The target is spore-associated protein A from actinomycetes. The site lies mostly on its strands and neighboring loops, where aromatic side chains mix with polar ones.

Target sequence: MALTKGTVYLTYNSATGKNCVVTVRNSSGAALYMTAEVAVADTYPNSNVQDVGFYTSYAGPVYVNAAGKCVAWGGNIDYSGRWNGRSNCG

Starting binder, a nanobody: QVQLQESGGGLVQAGGSLRLSCAASAADLRYADTGWYRQAPGKERAAAAAASTFGVTVAADSVKGRFTISRDNAKNTVYLQMNSLKPEDTAVYYCAAGDYDEDGNVYWGQGTQVTVSS

Modelled complex:
């Protein structure tokens, strides 16, 4: 999922059954506001796991066990962010 | 034209406190990540404090323990409480907000001057 200043990645680990989100900047530099967030969509916001900070390169990784369920996920770089409320439903 | 308006800046003695306000007129801050950065003359802008939409807050190391960000959703306003102020905190303070729209828009304020005298 493309952001203005980087990319939010959603991955799945079949060995653990976990979904993983990392937000990565296009280029490293001075620390910027960054987030990475992942949740089970049907229990959002209660299941939301987030990493929030001033980072130079990436935010996350954050994980949720959502095997067989939809995920909600997103990230932010320098206040420009994207959110997807339902993915991997299955 | 201005979507965010800062206020509360001014002159304060070292060791004093000040609260900045950032009021939104068009963006709904309930659904926004918000934050403050500052820029001293001749320097690069630097992050000061920020909050996610869920209220998780962060502060830069240089202001950690002294600055606190908060939000009043009823007033659509973000605050920066600045305690134990130092002369090196002298800067123009800007607020920013991003509401996760499909274009990734970020709203910036015009800035408010904070001057800390020794």
């Amino acid at each position: 999922m493309a952001l203005t200043k980087g990319t939010v990645y959603l991955t799945y680990n079949s060995a653990t059954g976990k979904n993983c989100v990392v937000t990565v900047r296009n280029s490293s530099g001075a620390a910027l506001y960054m987030t990475a967030e992942v949740a089970v969509a049907d229990t959002y916001p209660n299941s939301n796991v987030q990493d929030v900070g001033f980072y130079t390169s990436y935010a996350g990784p954050v994980y949720v066990n959502a095997a067989g369920k939809c995920v909600a996920w997103g990230g932010n770089i320098d206040y420009s962010g994207r959110w997807n409320g339902r993915s991997n439903c299955g | 034209q201005v979507q965010l308006q800062e206020s509360g800046g001014g002159l304060v003695q070292a060791g004093g406190s000040l609260r900045l306000s950032c009021a939104a007129s068009a963006a709904d801050l309930r659904y926004a990540d918000t934050g403050w950065y500052r820029q001293a003359p001749g320097k690069e802008r630097a992050a000061a404090a920020a909050a996610s939409t869920f209220g998780v807050t962060v502060a830069a190391d240089s202001v950690k323990g002294r600055f606190t960000i908060s939000r009043d959703n009823a007033k659509n306003t973000v605050y920066l409480q600045m305690n134990s102020l130092k002369p090196e905190d002298t800067a123009v303070y800007y607020c920013a907000a991003g509401d996760y729209d499909e274009d990734g828009n970020v709203y910036w304020g015009q800035g408010t001057q904070v001057t800390v005298s020794s």

Residues are numbered sequentially along each chain, not by an antibody scheme. All structures and binding effects here are computed rather than measured, and may be mistaken.

## Round 1

Q: Binder Ala51, in CDR2, only grazes target Tyr33. Is predicted binding gained or reduced with Ala51 to Pro?

A: Reduced, sharply. No reliable bound arrangement emerges. Proline restricts the backbone and lacks an amide hydrogen, so it may distort CDR2.

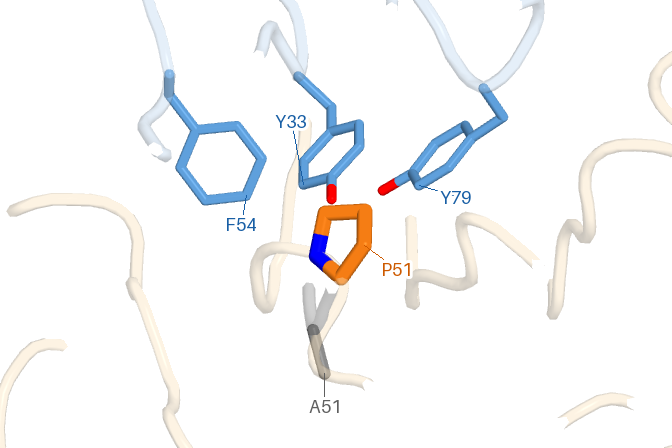
Ala51 to Pro, overlaid on the earlier design's pose near target Tyr33, Phe54 and Tyr79, with the old side chain gray, the new one orange and target residues blue. Each close-up shows one of several predicted models, with close polar atoms joined by dashes; some don't hold up in repeat predictions, and the text doesn't count them.

## Round 2

Q: Binder Ser52, in CDR2, hydrogen-bonds to target Gln50. Is Ser52 to Lys a predicted downgrade from the running best?

A: No, essentially a lateral move, and Ser stays. Lysine forms a salt bridge with target Glu37 and lies against Thr35 and Val52. Losing the Gln50 bond and a contact with target Pro45 may offset this.

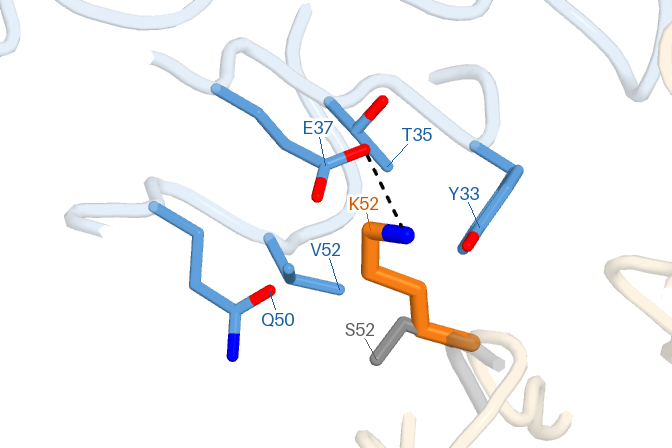
Ser52 to Lys, with target Thr35, Glu37, Gln50 and Val52.

## Round 3

Q: Binder Val106, in CDR3, rests against target Tyr79 and Ser80. Does Val106 to Leu make the modelled binder stick better?

A: No, it makes predicted binding worse. Leucine keeps Tyr79 but loses Ser80, and new contacts elsewhere do not compensate. The shorter valine probably fits more snugly.

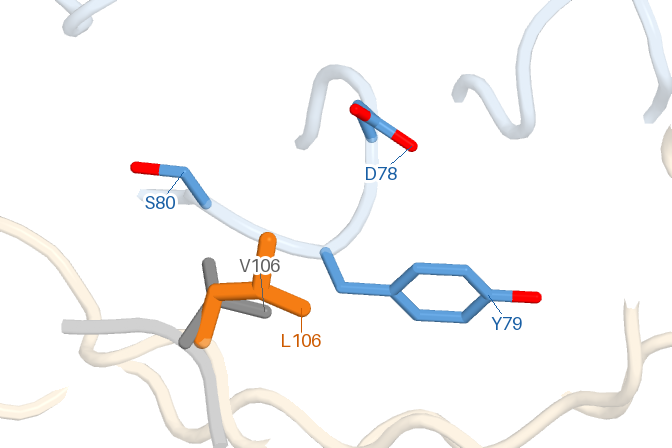
Val106 to Leu, with target Asp78, Tyr79 and Ser80.

## Round 4

Q: Binder Ser52 still hydrogen-bonds to target Gln50. Is predicted binding gained or reduced with Ser52 to Asn?

A: Gained, and this becomes the running best. Asparagine bonds to the same partner, so the contacts alone do not explain the gain.

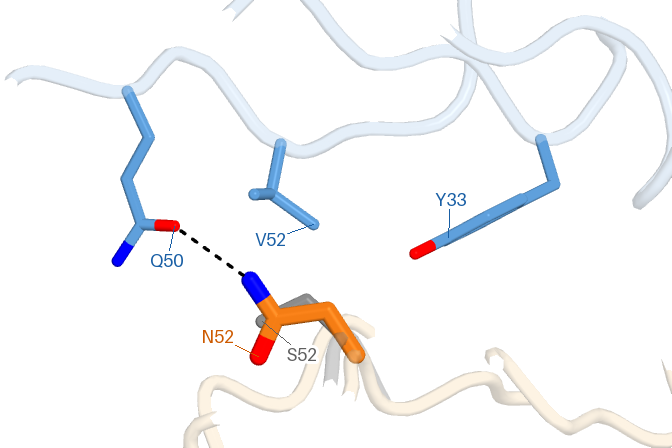
Ser52 to Asn, with target Tyr33, Gln50 and Val52.

## Round 5

Q: Binder Asp33, in CDR1, hydrogen-bonds to target Tyr33 and Asn76. Binder Tyr100, in CDR3, bonds to target Asn76 and touches Gly81 and Arg82. Is Asp33 to His with Tyr100 to Arg a predicted downgrade?

A: No, an upgrade, and both are carried forward. Histidine keeps the Tyr33 bond and packs against target Tyr33, Thr35 and Asn76. Arginine lies against target Trp83 and pairs its backbone with those of Arg82 and Trp83.

Elsewhere, binder Tyr37 replaces binder Arg45 as the partner of target Asp78, and binder Asn52 releases target Gln50. The interface seems to resettle, and neither change can be credited alone.

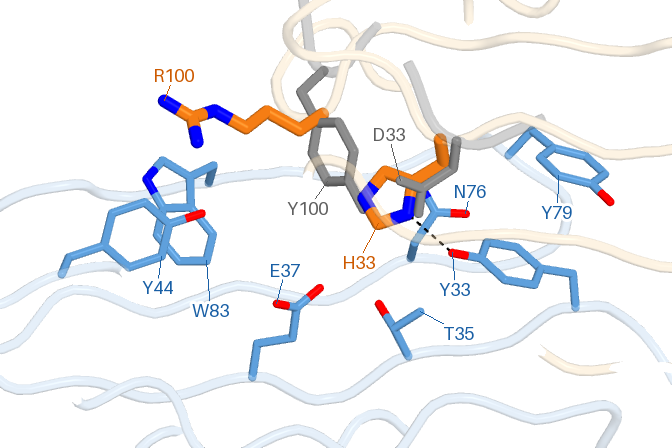
Asp33 to His and Tyr100 to Arg, with target Tyr33, Thr35, Asn76 and Trp83.

## Round 6

Q: Binder Thr34, in CDR1, skims target Tyr79. Binder Asp101, in CDR3, touches target Trp83 and hydrogen-bonds to its backbone. Do Thr34 to Val and Asp101 to Asn together improve predicted binding?

A: No, it stays roughly where it was, and neither is kept. Both replacements resemble the originals in shape and preserve their contacts, which likely explains the tie.

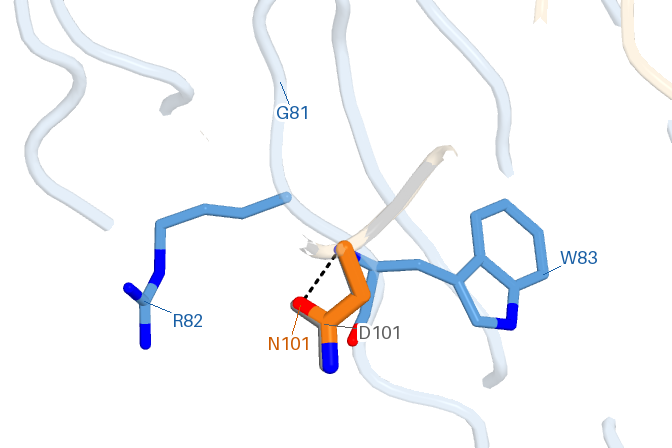
Asp101 to Asn, with target Gly81, Arg82 and Trp83.

## Round 7

Q: Binder Ala51 now bonds through its backbone to target Tyr33, and binder Ala96, in CDR3, touches target Tyr79. Is predicted binding gained or reduced with Ala51 to Met plus Ala96 to Phe?

A: Reduced, so both alanines stay. The larger residues find no new partners, and binder Asp101 stops packing against target Trp83. Crowding is plausible, but either change could be responsible.

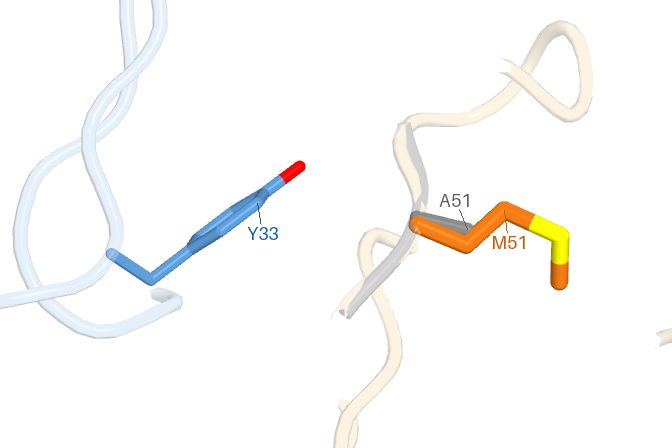
Ala51 to Met, with target Tyr33.

## Round 8

Q: Binder Phe54, in CDR2, sits against target Tyr44 and Asn48. Should Phe54 to Leu count as a predicted downgrade?

A: No, an upgrade, and the new running best. Leucine keeps both contacts and adds target Pro45. A smaller, nonaromatic side chain may nestle more easily into this patch.

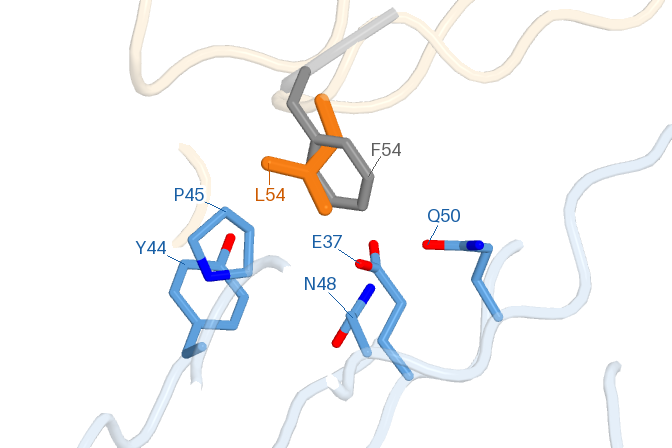
Phe54 to Leu, with target Tyr44, Pro45 and Asn48.

## Round 9

Q: Binder Leu54 touches target Tyr44, Pro45 and Asn48. Does Leu54 to Pro make the modelled binder stick better?

A: No, predicted binding is about level, and Leu stays. Proline holds Tyr44 and Pro45 but loses Asn48. Binder Thr53 replaces binder Arg100 in bonding to target Tyr44, and binder Asn52 regains target Gln50. Compact nonpolar residues seem to suit this position.

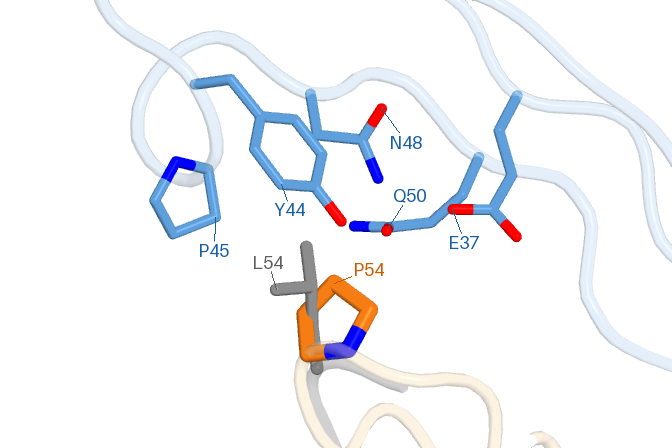
Leu54 to Pro, with target Tyr44, Pro45 and Asn48.

## Round 10

Q: Binder Asn52 now hydrogen-bonds to target Glu37, touches target Val52, and bonds through its backbone to target Tyr33. Is predicted binding gained or reduced with Asn52 to Leu?

A: Reduced, by a wide margin. Leucine keeps the backbone bond and the Val52 contact but cannot bond to Glu37, and binder Asp101 loses target Trp83. Ser, Lys and Asn each found a polar partner here, which suggests the position needs one.

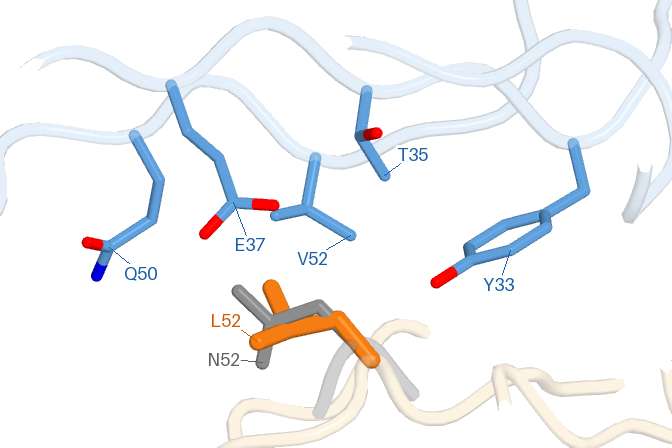
Asn52 to Leu, with target Tyr33, Glu37 and Val52.

## Round 11

Q: Binder Arg100 hydrogen-bonds to target Tyr44, lies against Trp83, and pairs backbones with Arg82 and Trp83. Is Arg100 to Lys a predicted downgrade?

A: No, a sideways step, and Arg stays. Lysine keeps only the Trp83 packing and the Arg82 backbone bond. A long, positively charged chain against the tryptophan ring may be enough.

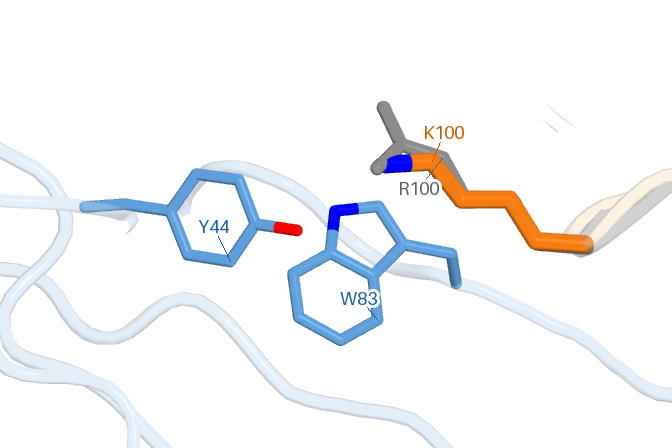
Arg100 to Lys, with target Tyr44 and Trp83.

## Round 12

Q: Binder Gly98, in CDR3, makes only glancing contact with target Tyr79. Does Gly98 to Glu improve predicted binding?

A: No, it makes it far worse. Glutamate bonds to target Asn76 and the Gly81 backbone, and touches Tyr79 and Ser80. However, binder His33, Ala50 and Asn52 lose contacts with target Thr35, Tyr79 and Glu37, respectively. The added side chain probably wedges the surfaces apart.

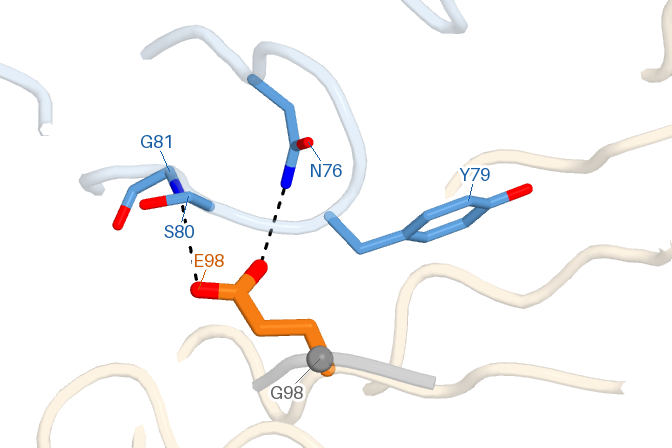
Gly98 to Glu, with target Asn76, Tyr79, Ser80 and Gly81.

## Round 13

Q: Binder Asp101 now has a salt bridge with target Arg82 as well as its Trp83 contacts. Is predicted binding gained or reduced with Asp101 to Asn alone?

A: Neither; it is essentially unchanged, and Asp stays. Asparagine gives up the salt bridge but still touches Trp83 and bonds to its backbone, so the charge appears dispensable.

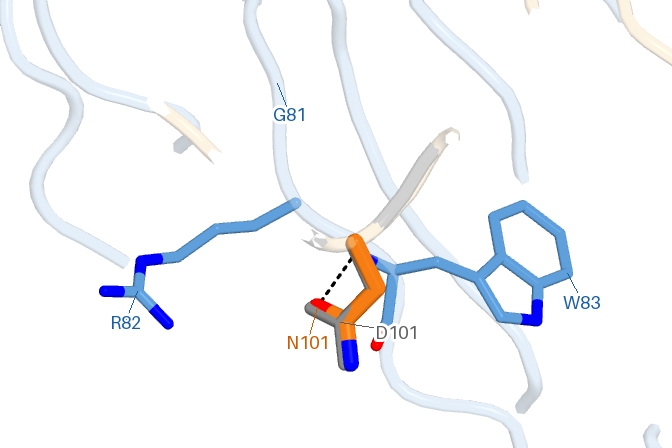
Asp101 to Asn, with target Gly81, Arg82 and Trp83.

## Round 14

Q: Binder Asn52 bonds to target Glu37 and Tyr33. Binder Asp103, in CDR3, bonds to target Thr4, Ser80 and Gly81 and touches Leu3 and Arg82. Is Asn52 to Leu with Asp103 to Glu a predicted downgrade?

A: Yes, a large one. Glutamate reproduces the aspartate's contacts, while leucine touches Glu37 without bonding to it. Leu52 fared very badly alone, so it is the likelier cause.

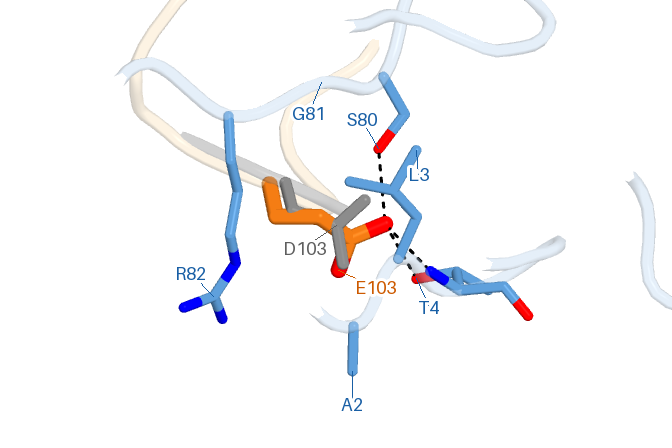
Asp103 to Glu, with target Leu3, Thr4, Ser80, Gly81 and Arg82.

## Round 15

Q: Binder Ala50, in CDR2, nestles against target Tyr33, Phe54 and Tyr79. Does Ala50 to Asn make the modelled binder stick better?

A: No, predicted binding hardly moves, and Ala stays. Asparagine keeps Tyr33 and hydrogen-bonds to Tyr79 but loses Phe54. Other contacts with target Tyr79 appear while some along Gly81 to Trp83 disappear, apparently an even trade.

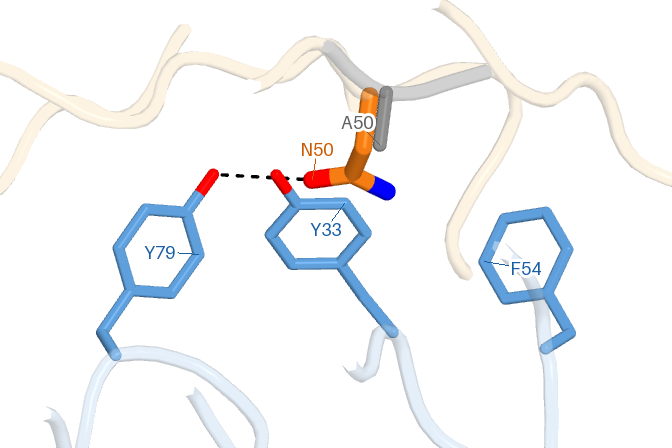
Ala50 to Asn, with target Tyr33, Phe54 and Tyr79.

## Round 16

Q: Binder Asp101 pairs with target Arg82, touches Trp83 and bonds to its backbone. Is predicted binding gained or reduced with Asp101 to Tyr?

A: Reduced. Tyrosine keeps only the Trp83 packing, and binder Arg100 loses its backbone bond to target Arg82. Since uncharged Asn was tolerated, the likely cause is added bulk or the missing bond to the Trp83 backbone.

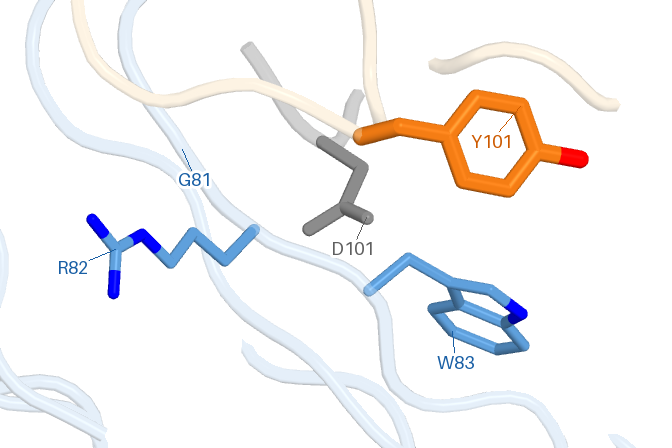
Asp101 to Tyr, with target Gly81, Arg82 and Trp83.

## The overall best

The best design comes from round 8 and carries Asp33 to His, Ser52 to Asn, Phe54 to Leu and Tyr100 to Arg. It is predicted to bind far better than the start, with a confidently modelled interface.

Final sequence: QVQLQESGGGLVQAGGSLRLSCAASAADLRYAHTGWYRQAPGKERAAAAAANTLGVTVAADSVKGRFTISRDNAKNTVYLQMNSLKPEDTAVYYCAAGDRDEDGNVYWGQGTQVTVSS

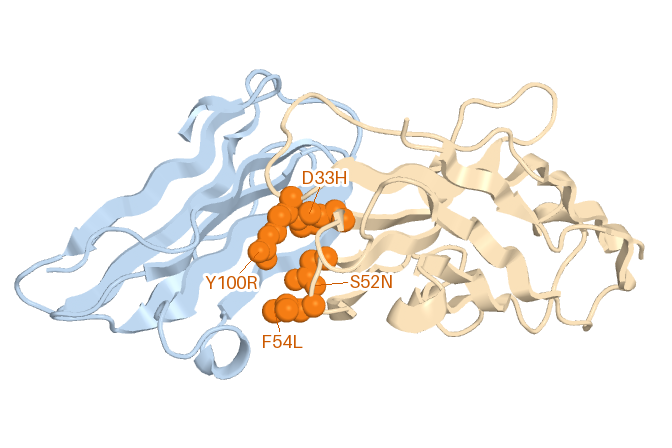
The whole final complex, with the target pale blue, the binder pale orange and side chains that differ from the start as orange spheres.

## What this target wants

Around target Tyr33, Phe54 and Tyr79, the predictions favor small binder residues: Ala at 51 and 96, Ala or Asn at 50, Gly at 98 and Val at 106. Binder Val56 and Val58 also cover the target's strands, though neither is varied here.

Binder position 52 does best with Asn near target Glu37, and 54 with compact Leu or Pro against target Tyr44 and Pro45. His33 and Arg100 are favored as a pair, with Lys an acceptable substitute at 100. Binder position 101 suits Asp or Asn, either of which bonds to the target's Trp83 backbone, while binder Asp103 links target Thr4 with Ser80 and Gly81.

The predictions argue most strongly against Pro at binder position 51, Leu at 52 and Glu at 98. They also disfavor Tyr at 101, Leu at 106, and Met51 combined with Phe96. In these models, a new contact is worth little if it disturbs the fit around it.